# Substitutions in a minibinder against a cytidylate kinase-like protein

The target is a cytidylate kinase-like family protein from an Oscillospiraceae bacterium.

Target sequence: MKAIITLGRQLGSNGKLIGKALAEKLDIPFYDKALIARTAKESGLSEHLFDGIEEKPTHSLLYSLVMGVQSTKGLYYQYNDMLNGDNIFKIQADVIKNIASEGSCVIVGRCADYILRDHPHLVRLFLCADEEHRIQTLIERDTMTEKVAIAAVAKADKRRANYYNFYTNKTWGDVKNYDLCLNTGNLSQEESVQILADYIAKREAYFKD

Starting binder sequence: GLSPEEQAYKDSLDLLELQMQLILDLAERAARVGPDSPKGKELISEISLVYTLATKEAKKFDLTIDDVYKFWKAMNDD

Predicted complex (target, then binder):
């Protein structure tokens, strides 16, 4: 198996769960945001950078919260800027390229579709669902209130779009960025996984050495 | 657009997400250095402080810390 599968998704489309089940069905590794970040940290690719960032922002942020000296919005932006700096993106991009060089896999998010755009066996997937289905999924699966679920969906889509658009100069979720876009809202998880696996099998038949 | 009440709710969710992220980061570091170590005990004390602040903030909107964790997890893991 040669496919390098990248998976973009809307919050509440079950995209991560479907991606994980797809990786299991294909017997290939699965990499999400958290695992990519841990791999970057454990590889030592900028050990001093990560240590310095974590230590200083946490102490300053805690002091500001206790003393009430900064606005909530200001604290949020300061903390996020340090965690999502250009150096961290480059380190994660190098991890993603290394993962793809080792064999077939499923990689969720982190602009992996753009980072790996020149890979000859790249398969770019995007999973979506109608807003109402995504909200209902968060209510039922995650036991959220409707008000919190509505806020989560809107906030996550905006955050993912901002991150993707900034680093790629493309538009997150634009159909032209992907090889297959699947609306999962009216399908079971097993049905979605089967459709994706069948598509990948078709793509595998056309890969050249 | 947003009413003052809707804006306050949105701002509170932003603060709660930040507080949850801070708790989780402190917990990861406490585990890394050993929770029984002098540094680990200091980090656990800081977690308790942020947890108290988050609980008070969440209560303004009838949210529990568990609700805040579910929100954070959806935003960051899903």
């Amino acid at each position: 198996m040669k496919a390098i599968i990248t998976l973009g998704r809307q919050l509440g489309s079950n995209g991560k769960l479907i991606g994980k089940a797809l990786a299991e069905k294909l017997d290939i590794p699965f990499y999400d945001k958290a695992l990519i970040a841990r791999t970057a940290k454990e590889s030592g690719l900028s050990e001093h950078l990560f240590d310095g960032i974590e230590e200083k922002p946490t102490h300053s942020l805690l002091y500001s919260l206790v003393m009430g000296v900064q606005s909530t919005k200001g604290l949020y932006y300061q903390y996020n800027d340090m965690l999502n700096g250009d150096n961290i993106f480059k380190i994660q991009a190098d991890v993603i390229k290394n993962i793809a060089s080792e064999g077939s896999c499923v990689i969720v998010g982190r602009c992996a579709d753009y980072i790996l755009r020149d890979h000859p066996h790249l398969v770019r997937l995007f999973l979506c669902a109608d807003e109402e289905h995504r909200i209902q999924t968060l209510i039922e699966r995650d036991t959220m209130t409707e008000k919190v679920a509505i806020a989560a969906v809107a906030k996550a889509d905006k955050r993912r779009a901002n991150y993707y658009n900034f680093y790629t100069n493309k538009t997150w979720g634009d159909v032209k960025n992907y090889d297959l876009c699947l609306n999962t809202g009216n399908l079971s998880q097993e049905e979605s996984v089967q459709i994706l696996a069948d598509y990948i099998a078709k793509r595998e038949a056309y890969f050249k050495d | 657009g947003l009413s003052p009440e809707e804006q306050a709710y949105k701002d509170s969710l932003d603060l709660l997400e930040l507080q949850m992220q801070l708790i989780l980061d402190l917990a990861e570091r406490a585990a890394r250095v050993g929770p029984d170590s002098p540094k680990g005990k200091e980090l656990i004390s800081e977690i308790s402080l942020v947890y108290t602040l988050a609980t008070k903030e969440a209560k303004k909107f009838d949210l529990t810390i568990d609700d805040v964790y579910k929100f954070w997890k959806a935003m960051n893991d899903d």

All structures and binding effects described here are model predictions, not experimental findings.

1. Put simply, D11E, L18F and E46K together are predicted to make the binder stick far less tightly. In the starting design, L18 in the first helix packs against target Y76 and Y79, E46 in the second helix grazes target H59, and D11 has no lasting contact. The variant has no reliable placement on the target. Phenylalanine may be too bulky for the leucine's site, but the three effects cannot be separated. The starting design remains the running best.

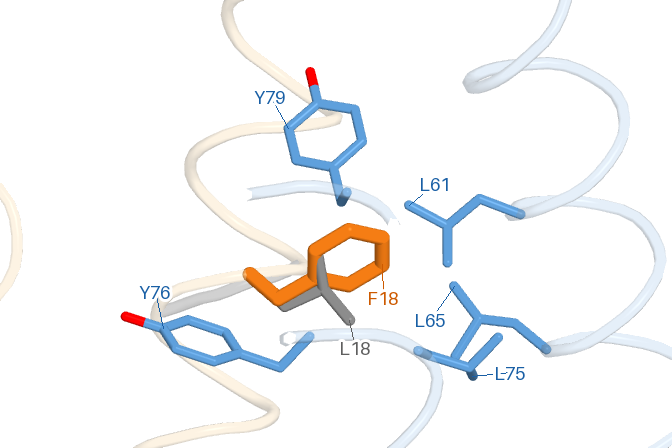
L18F, overlaid on the earlier pose, near target L65, Y76 and Y79, with the old side chain gray, the new one orange and target residues blue. Here and below, any dashes link polar atoms that lie close in one sampled model; the text follows the consensus of the predictions, so the two can differ.

2. In models of the complex, the E46D variant binds about as favorably as the running best. The shorter acid trades a glancing contact with target H59 for packing against target L62. The charge is preserved, and the exact reach of this side chain seems to matter little. The substitution is not kept.

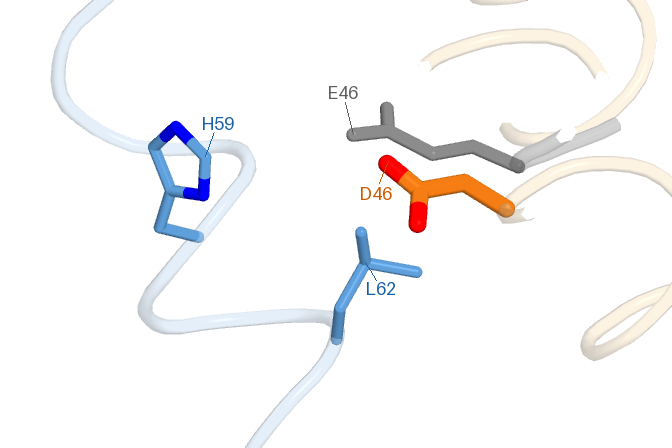
E46D with target H59 and L62.

3. L63F, compared with the running best, is predicted to leave affinity roughly unchanged. This binder loop residue only brushes target V148 as leucine, whereas phenylalanine rests against both K147 and V148. Other contacts appear, including a backbone hydrogen bond from binder F61 to target K147, but binder Y9 loses its packing on K147 and binder F71 its packing on V148. The ring may simply take over surface that was already covered, and it is not adopted.

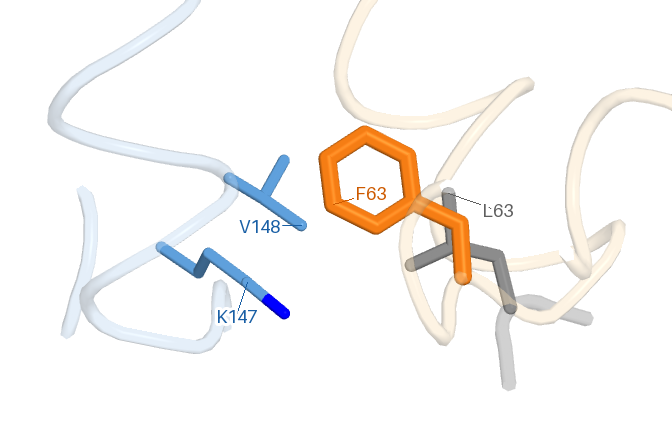
L63F with target K147 and V148.

4. Introduced into this binder, L18K is a predicted setback for binding. Leucine lies against target Y76 and Y79, while lysine retains only Y76. A branched hydrocarbon probably suits these aromatic rings better than a flexible chain whose charged tip needs water or a polar partner. L18 stays.

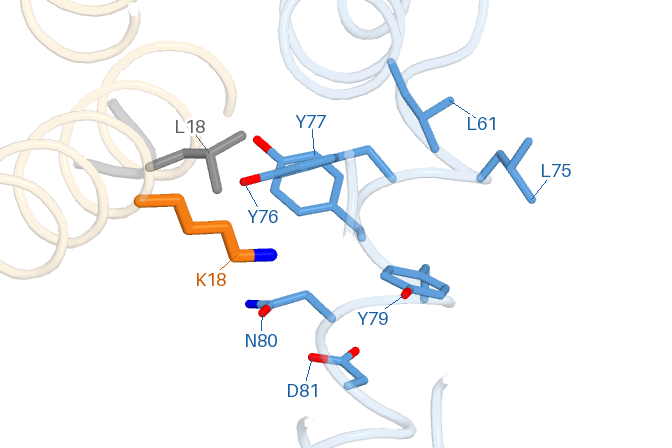
L18K with nearby target residues, including Y76 and Y79.

5. Against the running best, D11E, E17Q and L18V are predicted to leave a far poorer binder. In the first helix, glutamine removes the charge with which E17 pairs with target R159, and valine shortens the side chain that reaches target Y76 and Y79. D11 has no stable contact to lose. No dependable pose emerges, so either lost interaction is only a plausible cause. The set is discarded.

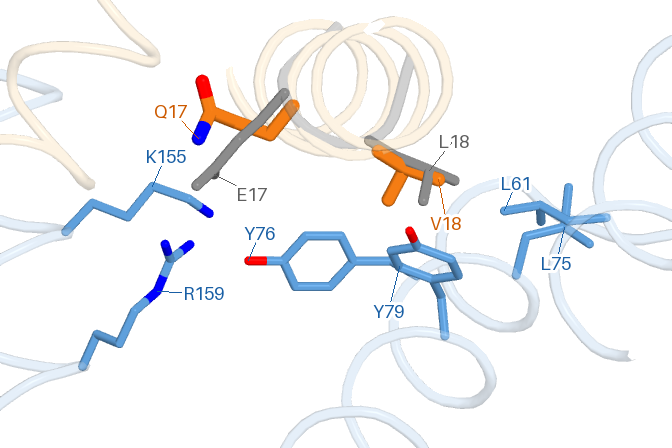
L18V and E17Q, overlaid on the earlier pose, with target Y76, Y79 and R159.

6. Y9N with D78P is expected to make the binder hold the target much less tightly. Y9, in the first helix, packs against target K147. D78, the binder's last residue, forms a salt bridge with target R141, makes backbone hydrogen bonds to R9 and R160, and touches L11, although it also lies near the like-charged D142. Proline removes the side-chain charge and constrains the backbone, while asparagine gives up an aromatic surface. Either could explain why the variant cannot be placed with confidence, and neither is kept.

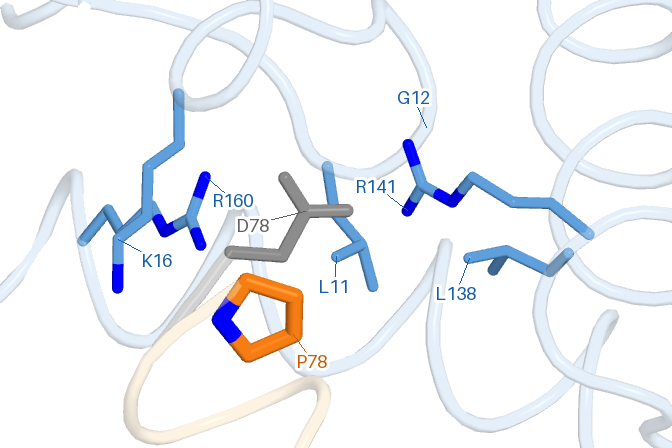
D78P with target L11, K16, R141 and R160.

7. In the modelled complex, the variant carrying E17Q, L49F and D77S binds far less favorably than the running best. Beforehand, E17 pairs with target R159, D77 in the third helix makes a backbone hydrogen bond to target K16, and L49 in the second helix has no regular partner. The new pose is uncertain. Removing two acids that face basic residues may weaken the attraction, though the larger ring at position 49 could also contribute. All three are dropped.

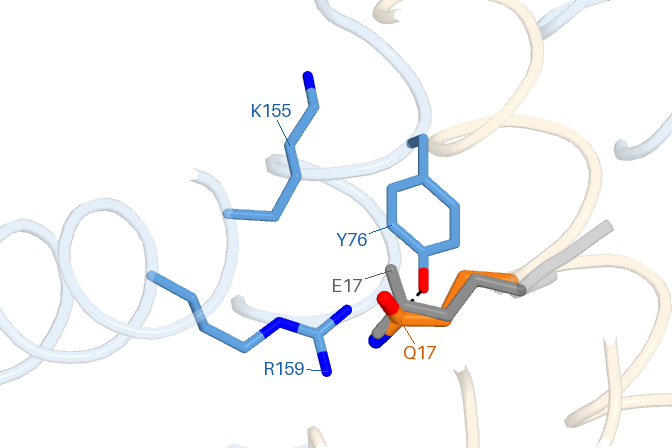
E17Q with target Y76, K155 and R159.

8. L26M and D78A, compared with the running best, are predicted to reduce affinity. L26, in the first helix, makes no sustained target contact, whereas alanine at position 78 cannot form the salt bridge to target R141. This makes D78A the likelier cause, but it is not tested alone and the variant has no trustworthy pose. The running best is unchanged.

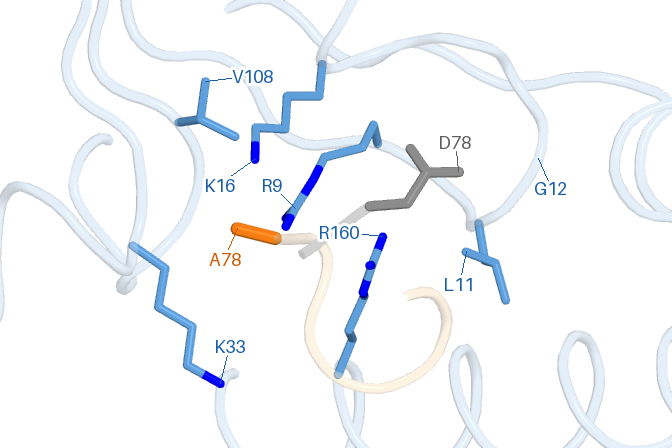
D78A, overlaid on the earlier pose, with target R9, L11, K16 and R160.

9. Introduced together, L13I, E17V and R32H are a large setback for predicted binding. All three lie in the first helix. L13 just reaches target A151, E17 pairs with target R159, and R32 forms a salt bridge with target E54 while sitting near the like-charged K41. The substitutions put both salt bridges at risk and add two β-branched residues, which tend to suit helices poorly. With no reliable pose, these explanations remain open, and the candidate is set aside.

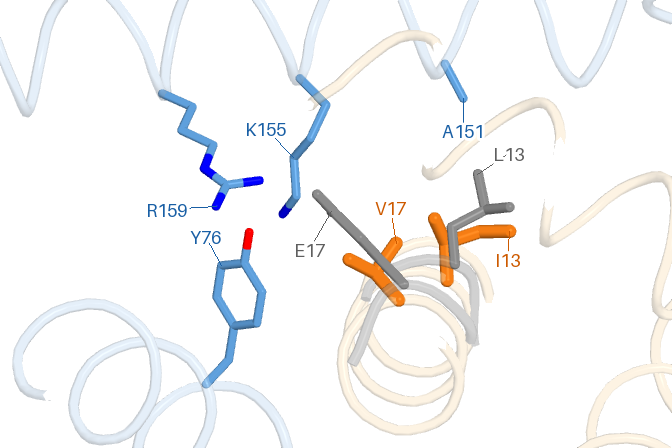
E17V and L13I with target Y76, A151, K155 and R159.

10. Against the running best, D14R is predicted to leave a much poorer binder. D14, in the first helix, forms a salt bridge with target K155. Arginine puts a longer, positive side chain beside that lysine, and the model no longer settles on a pose. This single substitution accounts for the loss, most likely by turning attraction into repulsion. D14 is retained.

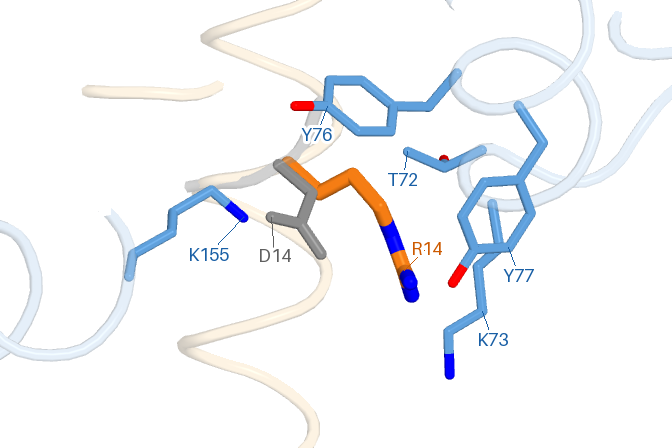
D14R, overlaid on the earlier pose, with target K73, Y76 and K155.

11. Put simply, Q19R, A27M and A30V are predicted to make the binder stick more tightly. None of these first-helix positions holds a steady target contact before or after. The gains lie elsewhere: binder Y9 hydrogen-bonds to the backbone of target K147, binder L53 packs against target V66, and binder M75 against target R159. The substitutions may alter how the helices sit, but the contacts do not reveal how, or which one matters. This candidate becomes the running best.

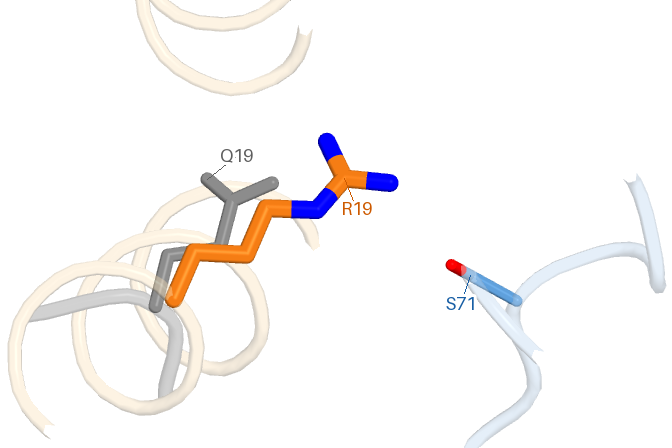
Q19R with target S71.

12. In the computed complex, the D78M variant binds less favorably than the running best. Methionine only grazes target K16, the aspartate's contacts with target R9, L11, R141 and R160 disappear, and the binder shifts position. Together with the proline and alanine candidates, this suggests that the terminal acid anchors the binder among basic residues, a benefit that outweighs its closeness to target D142. D78 stays.

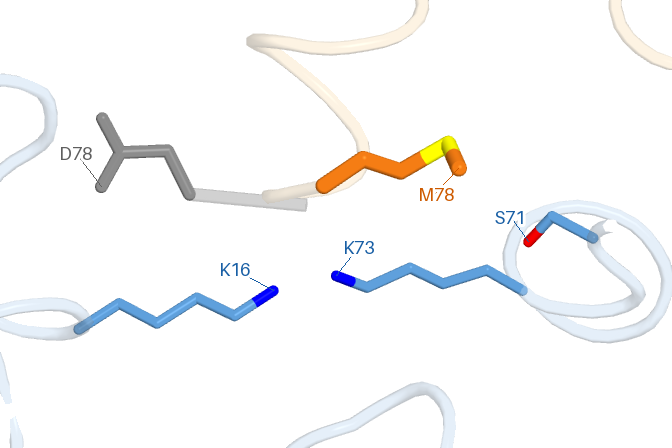
D78M with target K16, S71 and K73, the old binder overlaid on the new pose.

13. S3T, T52S and F71Y, compared with the running best, are predicted to lower affinity. Positions 3 and 52 have no persistent contact in either form. In the third helix, F71 packs against target V148, A152 and K155, and tyrosine keeps the first two but exchanges K155 for A151. Binder K10 and L13 also lose contacts with K155, and binder Y9 loses its hydrogen bond, despite new contacts with target V66 and M67. The added hydroxyl may disturb the fit around K155, though it is not tested alone. The set is not carried forward.

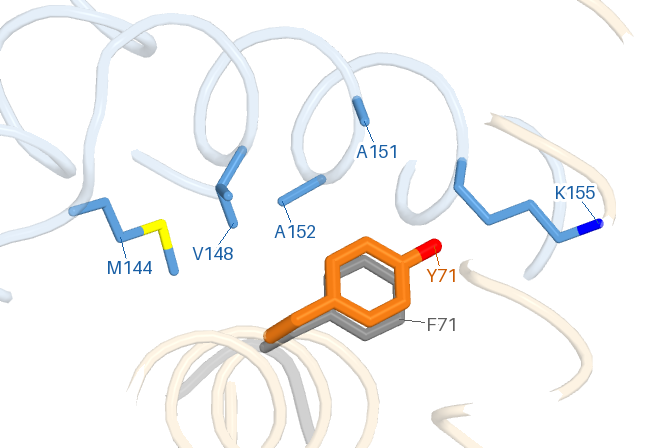
F71Y with target V148, A151, A152 and K155.

14. Introduced into this binder, K10Y is a large predicted improvement. K10, in the first helix, packs against target K155 and makes a backbone hydrogen bond to it. Tyrosine keeps both interactions and adds packing against target A151. Its ring probably covers the alanine and the lysine's hydrocarbon stem more fully, while removing a positive charge from a basic neighborhood. Binder E46 loses a contact with target Y63, apparently at little cost. K10Y joins the running best.

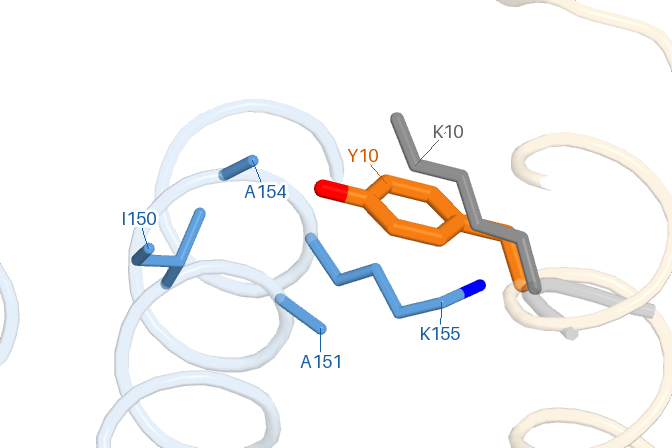
K10Y with target I150, A151, A154 and K155.

15. Against the running best, S12A and L22Y are predicted to give a better binder. Both lie in the first helix. Position 12 has no steady target contact, though alanine generally favors a helix. L22 packs against target L62, and tyrosine extends across both L62 and V66. Among other changes, binder D14 gains a salt bridge to target R159, while binder R32 loses its bridge to target E54. Wider nonpolar coverage is a plausible source of the gain, but the two substitutions share the credit, and both are kept.

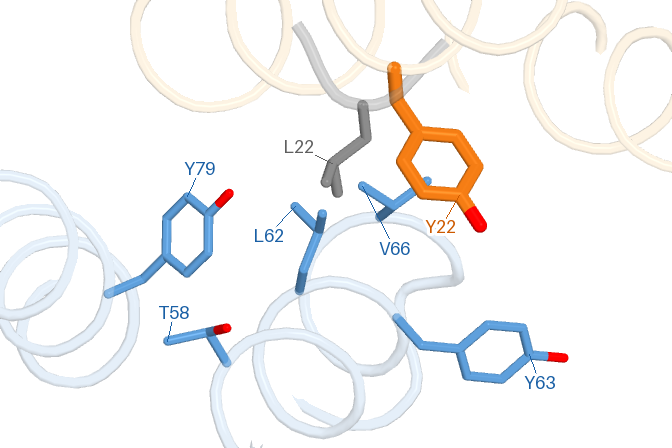
L22Y with target L62, Y63, V66 and Y79.

16. Y22L, L26K and V68A together are expected to make the binder stick less tightly. Back as leucine, position 22 gives up target V66 and rests on T58 and L62. K26 skims those same two residues, where L26 had no steady contact, and position 68 in the third helix has none in either form. Binder R29 gains a salt bridge, but binder D14 loses target R159, binder L18 loses target L62, and binder R19 loses a hydrogen bond to the backbone of target V66. The result fits a useful role for Y22 without isolating it. The set is not adopted.

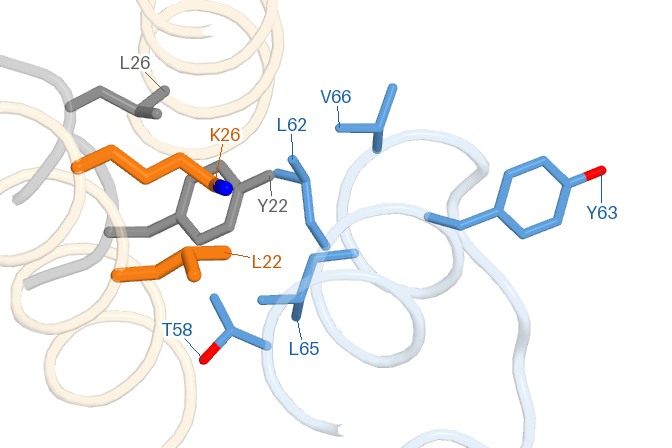
Y22L and L26K with target T58, L62 and V66.

The best design overall is candidate 15, which carries K10Y, S12A, Q19R, L22Y, A27M and A30V. It is predicted to bind far better than the starting design, with a confidently modelled interface.

Final binder sequence: GLSPEEQAYYDALDLLELRMQYILDLMERVARVGPDSPKGKELISEISLVYTLATKEAKKFDLTIDDVYKFWKAMNDD

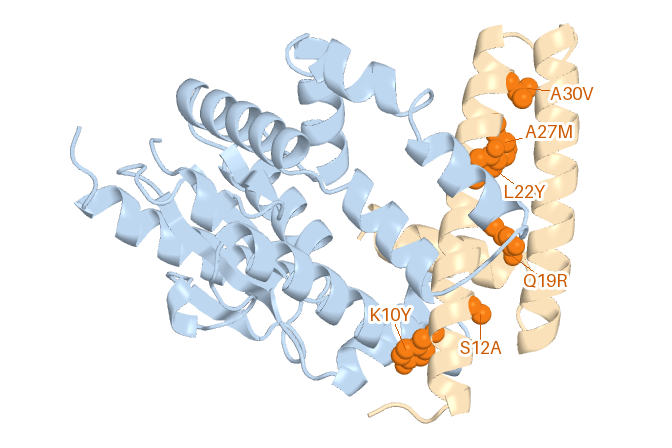
The final complex, with the target pale blue, the binder pale orange and the side chains that differ from the start as orange spheres.

For this target, the predictions favor acids at binder positions 14 and 78, facing target K155, R159 and R141. E17 also pairs with target R159, although it is never changed alone. Around target A151, A152 and K155, they favor tyrosine at position 10, the clearest single gain, with F71 and M75 packing nearby. Along target L62, L65, V66 and Y79, they favor leucine at position 18 and, less certainly, tyrosine at 22, while the binder's second helix covers target M67.

The predictions argue against a positive charge at positions 14 or 18 and against an uncharged replacement for D78, and they give weaker grounds for avoiding tyrosine at 71. Extra bulk at position 63 brings no expected benefit, perhaps because it only displaces existing contacts.